User: The target is protein-L-histidine N-pros-methyltransferase from Amphipoda: MRARLRARGYRVLDAHDWPGNDDGTYDVVTVLNVVDRHPAPRTLLRDVGEKLAPGGRLVLAAVLPFSPYVEYDSSDHLPKESLNISGASFEEQATSIITEVLPSLDYKVERWTKLPYMCEGDSTQSIYWLNDALFVARKL

The starting nanobody, numbered sequentially, is: QVQLQESGGGLVQAGGSLRLSCAASGSIEDDDYMGWYRQAPGKQREFVAISFDDIPHVAGSVKGRFTISRDNAKNTVYLQMNSLEPEDTAVYYCNVIDSYGRYWGQGTQVTVSA

Folding the sequences together gives this model.
């Protein structure tokens, strides 16, 4: 995805590769399967908005049902902020993200989909299949 | 620019019902957001309900009591509020998000007496 976008001349930033002192703006910012591990996920999504050029887009992916876990900077493994996702099921939580969470951060969702997400298992090396929700949203 | 006109607020006894309406000027697309927020005295404005591409969503605190619907031909969103409680007392604001920005109505007062 990102390489194809860059080949078409889009400026793409990934949340894993966040530049420290870069004041540049981007046409696409990807935040893929990191918000459940981030200590401040609402702040992250606001900072993404500051990095988006006019007409730029957020690509957000999260495994649902949402289960936050912070390995570092948290003694109870909980984030400092809540995204305030409501609902118990995948579909309820995806609806909450589309209609409540992202609009509260001044994003307008354009598309979303459910994707299988393959993740590394534990030390016994099994592969787990999880349900990923992918959102494409425009910053207002 | 979108202009919003709310109506349907008022005084009602606990257990009663009200229906709020919000008419928007100009065309509203199916994938534009139309919804409702509320603000009680001394509190921050909070989410109540929103409609996106005809998918309704309400806040957990009002689930089962409030229903959102919209009529895109009339550019109007409705909030049906049933089983009203004193804690529902607030100014209710219509909200639209289109491709150009976020817009708010002037608000309509809902007061629920015990």
């Amino acid at each position: 995805m990102r390489a194809r976008l860059r080949a078409r001349g889009y400026r793409v930033l990934d949340a894993h590769d966040w530049p420290g002192n870069d004041d540049g703006t981007y046409d696409v910012v990807t935040v893929l399967n990191v918000v459940d591990r981030h200590p401040a996920p609402r702040t992250l999504l606001r900072d993404v908005g500051e990095k988006l050029a006019p007409g730029g887009r957020l690509v957000l992916a999260a495994v649902l049902p949402f289960s936050p876990y912070v390995e570092y900077d948290s003694s109870d493994h909980l984030p400092k902020e809540s995204l305030n996702i409501s609902g118990a099921s995948f579909e309820e939580q995806a609806t909450s993200i589309i209609t409540e969470v992202l609009p509260s951060l001044d994003y307008k969702v354009e598309r979303w989909t459910k994707l299988p997400y393959m993740c590394e298992g534990d030390s016994t090396q099994s592969i787990y299949w999880l349900n990923d929700a992918l959102f494409v949203a425009r910053k207002l | 620019q979108v202009q919003l006109q709310e109506s349907g607020g008022g005084l009602v006894q606990a257990g009663g019902s009200l229906r709020l309406s919000c008419a928007a000027s100009g065309s509203i697309e199916d994938d534009d957001y139309m919804g409702w927020y509320r603000q009680a005295p001394g509190k921050q404005r909070e989410f109540v309900a929103i409609s996106f591409d005809d998918i309704p969503h309400v806040a957990g605190s009002v689930k089962g009591r409030f229903t959102i619907s919209r009529d895109n031909a009339k550019n109007t969103v409705y909030l049906q509020m049933n089983s009203l409680e004193p804690e529902d007392t607030a100014v209710y604001y219509c909200n639209v998000i289109d491709s150009y920005g976020r817009y708010w109505g002037q608000g309509t007062q809902v007061t629920v007496s015990a």

All structures and changes in binding here are predictions, not measurements. Is the nanobody's p.Phe52Leu + p.Ile97Phe variant expected to bind the target worse?

Reply: Yes, worse, so the starting design remains the baseline. In it, binder Phe52 in CDR2 rests against target Ile98 and Val109, and binder Ile97 in CDR3 against target Pro103, Lys108 and Leu140. The variant has no reliable pose, so contacts cannot show whether losing one ring or adding another is responsible.

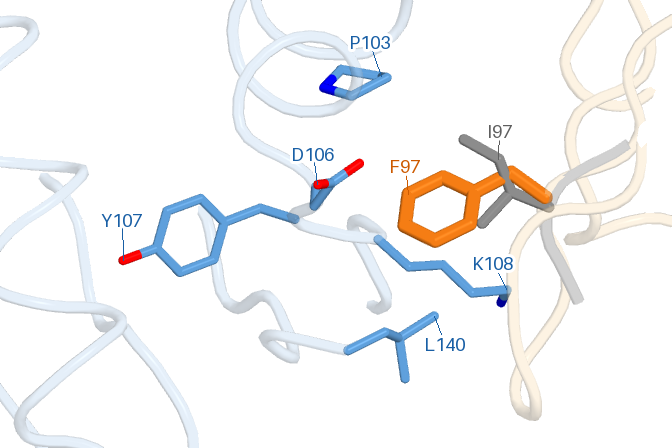
p.Ile97Phe beside target Pro103, Lys108 and Leu140, with the old side chain gray, the new one orange and target residues blue. Here and below, any dashes link polar atoms that lie close in one sampled model; the text follows the consensus of the predictions, so the two can differ.

User: How is p.Phe52Tyr + p.His57Asn predicted to fare against the baseline?

Reply: It fares better and becomes the baseline. Tyr52 keeps the ring's packing, and its hydroxyl offers a new hydrogen bond to the backbone of target Val109. Also in CDR2, Asn57 gives up histidine's packing against target Thr95 and Ser96, but keeps the hydrogen bond to Glu100 and adds one to Thr99. Either mutation could account for the gain.

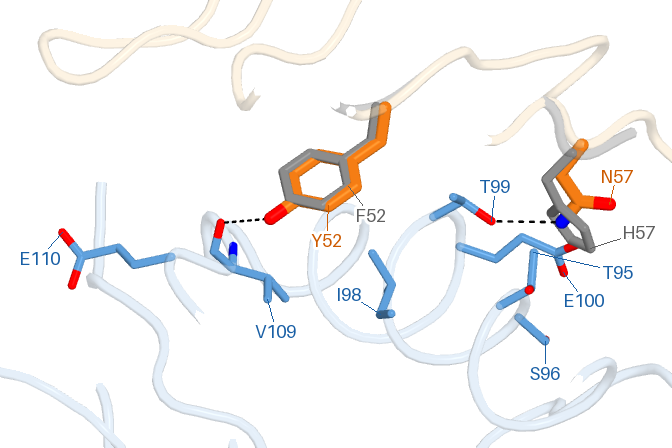
p.Phe52Tyr + p.His57Asn with target Ile98, Thr99, Glu100 and Val109.

User: Is predicted binding diminished in p.Gly101Ala + p.Arg102Lys?

Reply: No, it is about the same, and the baseline stays. Binder position 101 in CDR3 only grazes target Leu140 with either residue. Lys102, positive like arginine, preserves the salt bridge to target Asp106 and the hydrogen bond to the Pro103 backbone. Binder Asp31 loses its backbone hydrogen bond to target Lys108, with no evident net cost.

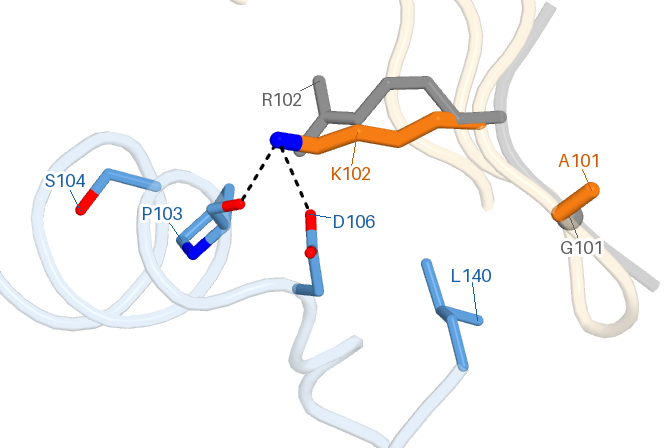
p.Gly101Ala + p.Arg102Lys with target Pro103, Asp106 and Leu140.

User: Is p.Ile50Met + p.Ile97Met expected to bind worse?

Reply: No, far better, and both mutations are carried forward. Where the baseline's Ile97 touches target Lys108 and Leu140, Met97 also reaches Pro103, Asp106 and Tyr107. Met50 in CDR2 lies against target Thr99 as isoleucine does, while binder Asn57 loses its hydrogen bond to target Glu100. A long, flexible side chain at 97 may follow this surface more closely, though its effect is not separated from that of Met50.

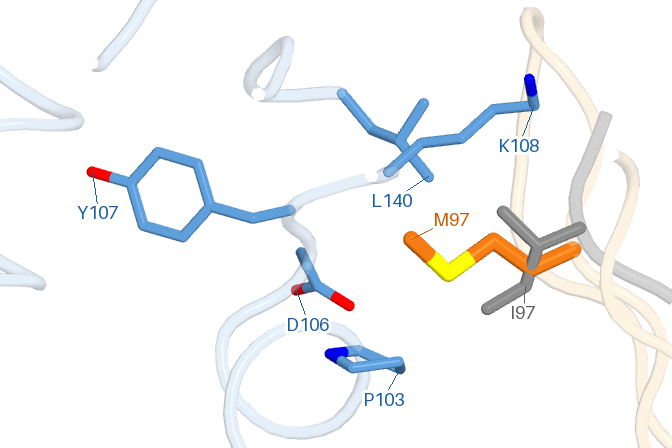
p.Ile97Met with target Pro103, Asp106, Tyr107, Lys108 and Leu140.

User: Briefly, how does p.Tyr33Gly + p.Met50Ile + p.Ile55Leu + p.Arg102Lys fare in the predictions?

Reply: It fares far worse and cannot be placed confidently on the target. In the baseline, Tyr33 of CDR1 hydrogen-bonds to the backbones of target Ile98 and Val109 and nestles against Ile98, Pro103 and Lys108. Glycine removes that whole side chain, making it the likeliest cause. The other mutations keep hydrophobic residues for target Thr99 and Thr95 and a positive charge for Asp106, although undoing Met50 may contribute.

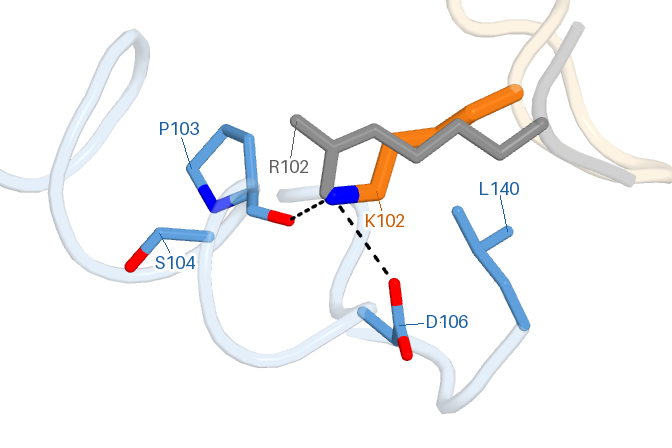
p.Arg102Lys with target Pro103, Ser104, Asp106 and Leu140.

User: Is modelled binding diminished in p.Asp31Ile + p.Tyr33Asn + p.Asp98Asn + p.Tyr100Val?

Reply: Yes, greatly, and no dependable pose emerges. Isoleucine cannot form binder Asp31's salt bridge to target Lys108, and asparagine lacks the reach and ring of binder Tyr33. In CDR3, Asp98 and Tyr100 only brush the target in the baseline, but could help shape their loop. The loss cannot be assigned to one mutation.

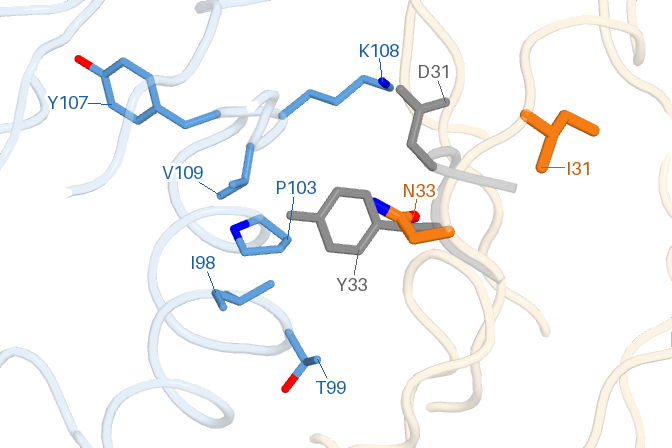
p.Asp31Ile + p.Tyr33Asn overlaid on the baseline pose, with target Ile98, Lys108 and Val109.

User: Is p.Asp31Gln + p.Tyr33Asp + p.Met50Gln + p.Met97Arg predicted to bind worse?

Reply: Yes, far worse, with no trustworthy pose. The binder loses the Tyr33 ring and the Asp31 charge that pairs with target Lys108, and a polar glutamine replaces the methionine against target Thr99. Arg97 would also bring positive charge close to target Lys108. Putting polar or charged groups at so many packing sites plausibly explains the result.

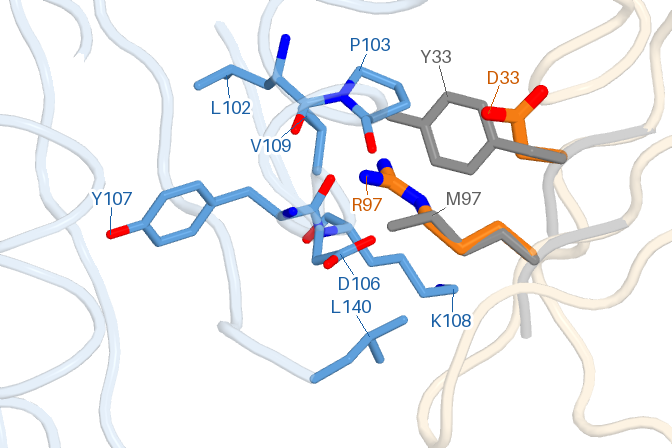
p.Tyr33Asp + p.Met97Arg overlaid on the baseline pose, with target Pro103, Lys108, Val109 and Leu140.

User: How is p.Asp31Leu + p.Ile55Leu + p.Ser99Asp + p.Gly101Ala expected to compare with the baseline?

Reply: It fares better and becomes the new baseline. Leu31 gives up aspartate's salt bridge and backbone hydrogen bond to target Lys108 and makes no stable contact. However, Asp99 in CDR3 forms a salt bridge to that lysine, which serine only skims, and binder Asp32 now packs against it too. Leu55 and Ala101 keep their predecessors' contacts, while binder Met97 loses touch with target Asp106. Moving a negative charge from CDR1 to CDR3 may suit the lysine, but no variant isolates that move.

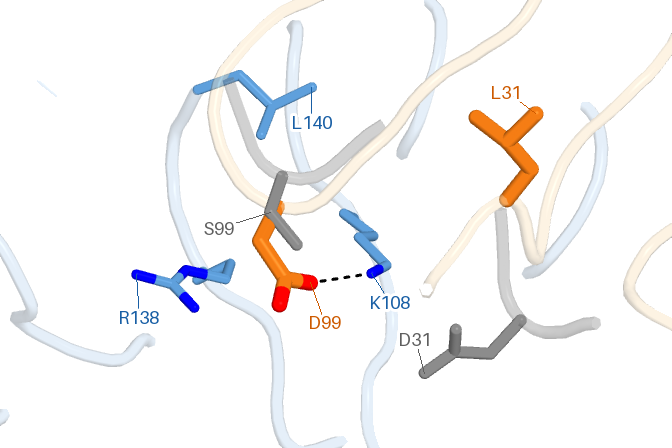
p.Asp31Leu + p.Ser99Asp with target Lys108, Arg138 and Leu140.

User: Is computed binding diminished in p.Asp30Ser + p.Leu55Ile + p.Asp98Trp + p.Tyr100Ala?

Reply: Yes, sharply, and the pose is uncertain. The old contacts do not explain this well: binder Asp30, Asp98 and Tyr100 hardly meet the target, and earlier baselines accommodate Ile55 against target Thr95. Adding a bulky tryptophan while removing a nearby tyrosine might reshape CDR3.

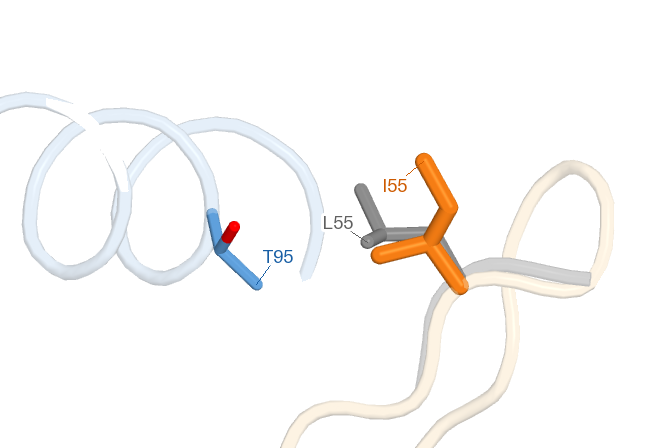
p.Leu55Ile overlaid on the baseline pose, with target Thr95.

User: Is p.Asp30Glu + p.Tyr33Val + p.Asp98Trp + p.Tyr100Val expected to bind worse?

Reply: Yes, far worse, without a reliable placement. Valine at binder position 33 is hydrophobic, but it is short and has no hydroxyl for the backbones of target Ile98 and Val109. The other mutated residues are peripheral, yet binder positions 98 and 100 also change in the previous variant, so Val33 may not be the only cause.

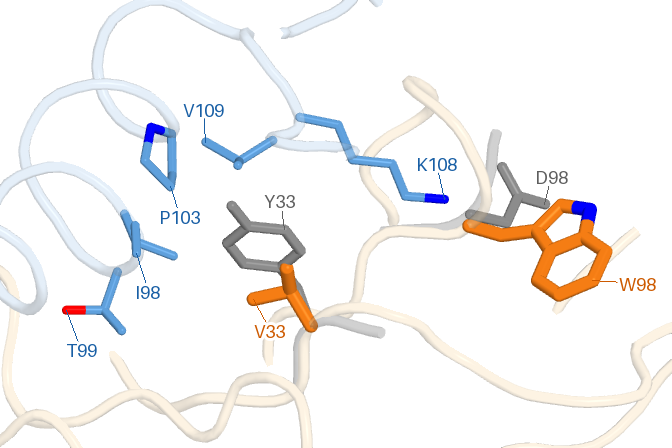
p.Tyr33Val + p.Asp98Trp overlaid on the baseline pose, with target Ile98, Pro103, Lys108 and Val109.

User: How is p.Asp98Thr + p.Arg102Lys predicted to fare?

Reply: About equally, so neither mutation is kept. Binder Thr98, like aspartate, makes only glancing contact with target Lys108 and Leu140, and binder Lys102 maintains the links to target Pro103 and Asp106. This suggests that the binder does not need a negative charge at 98.

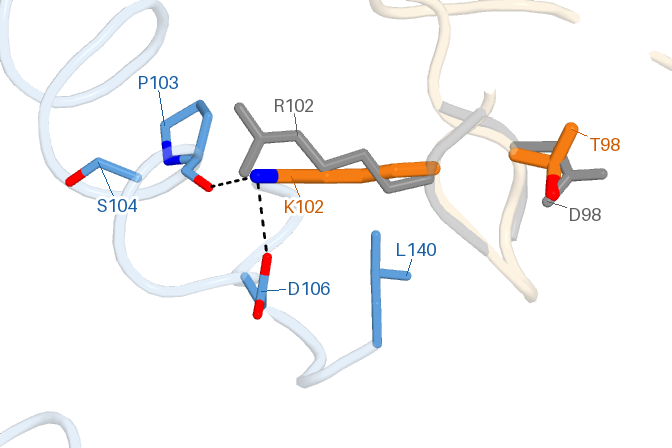
p.Asp98Thr + p.Arg102Lys with target Pro103, Asp106 and Leu140.

User: Is predicted binding diminished in p.Tyr33Gln + p.Asp98Thr + p.Ala101Gly + p.Arg102Lys?

Reply: Yes, greatly. Gln33 keeps the hydrogen bond to the backbone of target Ile98 and leans on Thr99, but loses the bond to Val109 and the packing against Ile98, Pro103 and Lys108. Binder Asp32, Tyr52 and Leu55 also lose packing, and a new salt bridge from binder Asp99 to target Arg138 does not compensate. The other mutated positions keep their contacts and tolerate these residues in earlier variants, which points to Gln33.

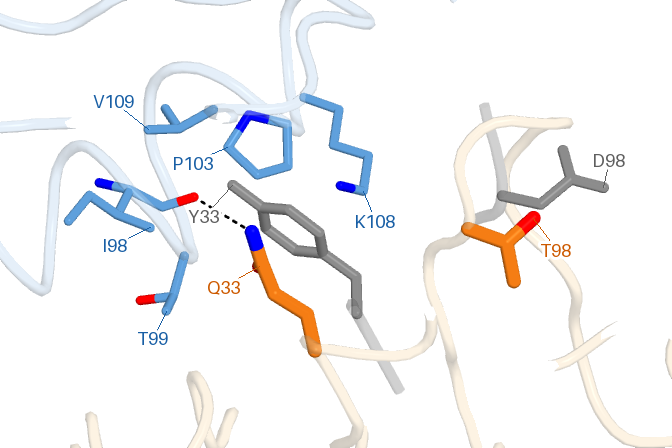
p.Tyr33Gln + p.Asp98Thr with target Ile98, Thr99, Pro103, Lys108 and Val109.

User: Is p.Pro56Ile + p.Tyr100Asp expected to bind worse?

Reply: Yes, far worse, and no convincing pose is found. Binder Pro56 only grazes target Thr95, as binder Tyr100 does target Leu140, so direct contacts offer little explanation. Proline may hold CDR2 in shape, or another aspartate beside binder Asp98 and Asp99 may unsettle CDR3.

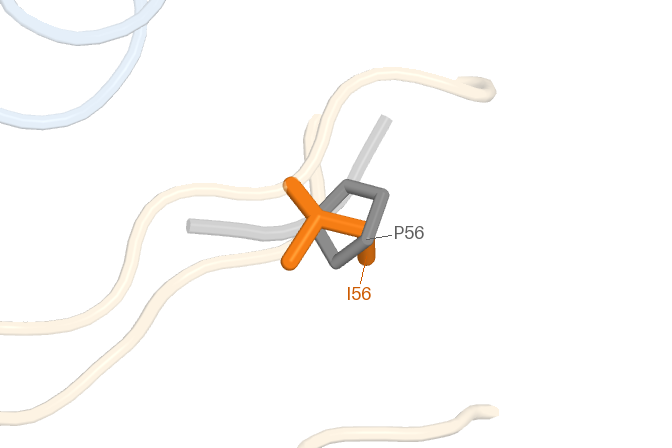
p.Pro56Ile overlaid on the baseline pose.

User: How does p.Tyr33Leu + p.Leu55Pro + p.Asn57Arg + p.Arg102Thr fare in the predictions?

Reply: It fares far worse, with its position on the target unresolved. Leu33 cannot supply tyrosine's hydrogen bonds, and Thr102 cannot form a salt bridge with target Asp106. Proline and a long arginine could also disturb the stretch of CDR2 that lies against target Thr95 and Thr99. Any of these might contribute.

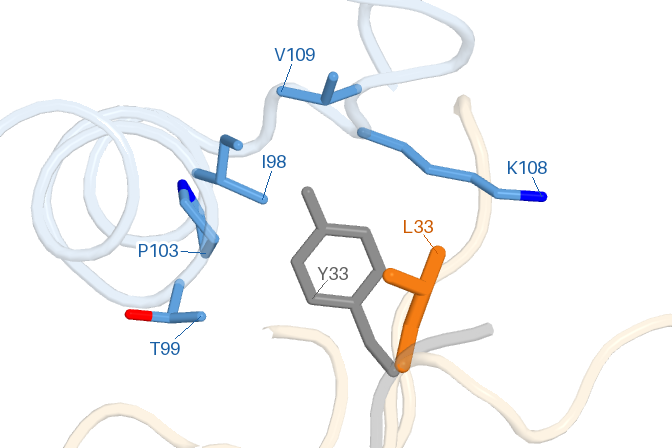
p.Tyr33Leu overlaid on the baseline pose, with target Ile98, Pro103, Lys108 and Val109.

User: Is modelled binding diminished in p.Asp53Leu + p.Arg102Lys?

Reply: No, it is essentially undiminished, and the baseline stands. Binder position 53 in CDR2 makes no lasting target contact as aspartate or leucine, which probably explains why such different chemistry is tolerated. Lys102 again reproduces arginine's bonds to target Pro103 and Asp106.

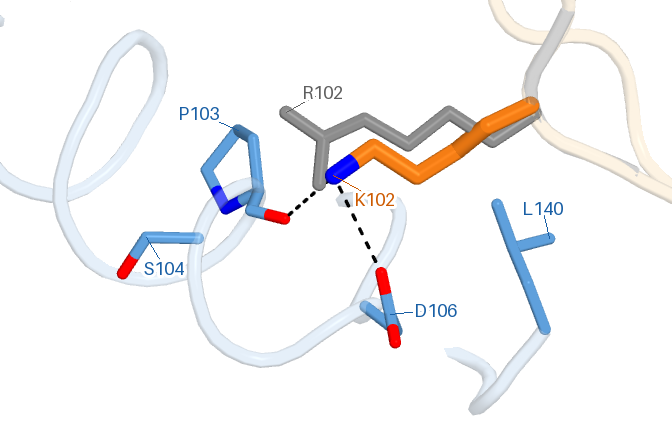
p.Arg102Lys beside target Pro103, Ser104, Asp106 and Leu140.

User: Is p.Tyr52Asp + p.Asn57Asp predicted to bind worse?

Reply: Yes, far worse, leaving no dependable pose. Aspartate is probably too short and polar to replace binder Tyr52 against target Ile98 and Val109. At binder position 57, it removes the amide of a residue that hydrogen-bonds to target Thr99. Both new charges might also be repelled by nearby target glutamates, such as Glu100 and Glu110.

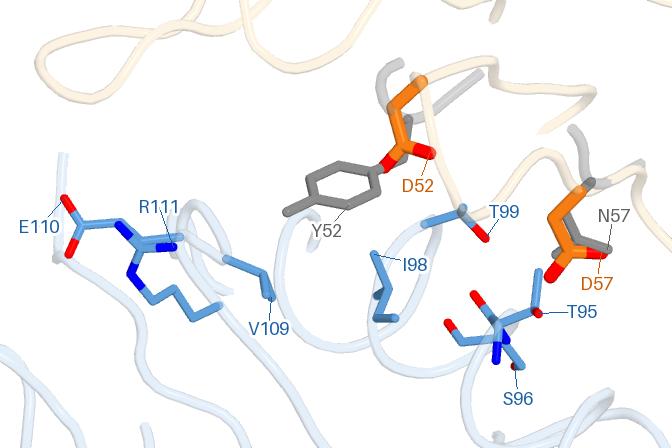
p.Tyr52Asp + p.Asn57Asp overlaid on the baseline pose, with target Thr95, Ile98, Thr99, Val109 and Glu110.

User: Is computed binding diminished in p.Tyr33Met + p.Arg102Lys?

Reply: Yes, greatly. Met33 lies against target Ile98, Thr99 and Lys108, but loses tyrosine's contact with Pro103 and its hydrogen bonds to the target backbone. Binder Tyr52 also loses its hold on target Val109. Because Lys102 keeps arginine's bonds and is tolerated elsewhere, Met33 is the probable cause: hydrophobic packing alone seems insufficient here.

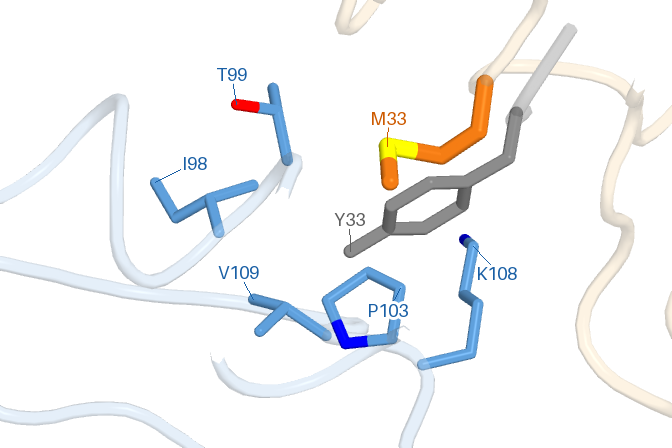
p.Tyr33Met with target Ile98, Thr99, Pro103, Lys108 and Val109.

User: Which design is best overall, and what does this target want from a binder?

Reply: The best carries p.Asp31Leu + p.Ile50Met + p.Phe52Tyr + p.Ile55Leu + p.His57Asn + p.Ile97Met + p.Ser99Asp + p.Gly101Ala. It is predicted to bind far better than the starting nanobody, with moderate confidence in the modelled interface. Its sequence is: QVQLQESGGGLVQAGGSLRLSCAASGSIEDLDYMGWYRQAPGKQREFVAMSYDDLPNVAGSVKGRFTISRDNAKNTVYLQMNSLEPEDTAVYYCNVMDDYARYWGQGTQVTVSA

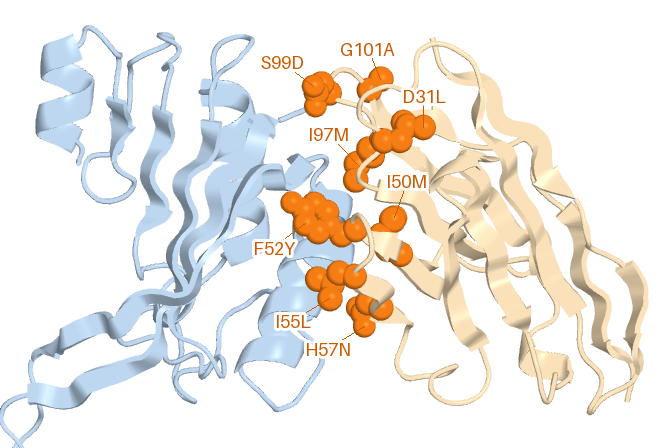
The whole final complex, with the target pale blue, the binder pale orange and side chains that differ from the start as orange spheres.

The predictions favor tyrosines at binder positions 33 and 52, where the rings pack and the hydroxyls can reach the target backbone around Ile98 and Val109. Every variant lacking Tyr33 fares far worse, though each carries other mutations too. Along the target's helix, they favor hydrophobic Met50 and Leu55 against target Thr99 and Thr95, with a neutral, hydrogen-bonding Asn57 alongside. Flexible Met97 covers target Pro103 and Leu140. The gains come from combined mutations, so individual shares remain uncertain.

The predictions also favor complementary charges: binder Asp32 and Asp99 around target Lys108, and arginine or lysine at binder position 102 for target Asp106. They argue against replacing Tyr33, putting acids at binder positions 52 and 57 together, or assuming that lightly contacting residues such as binder Pro56 and Tyr100 are free to change.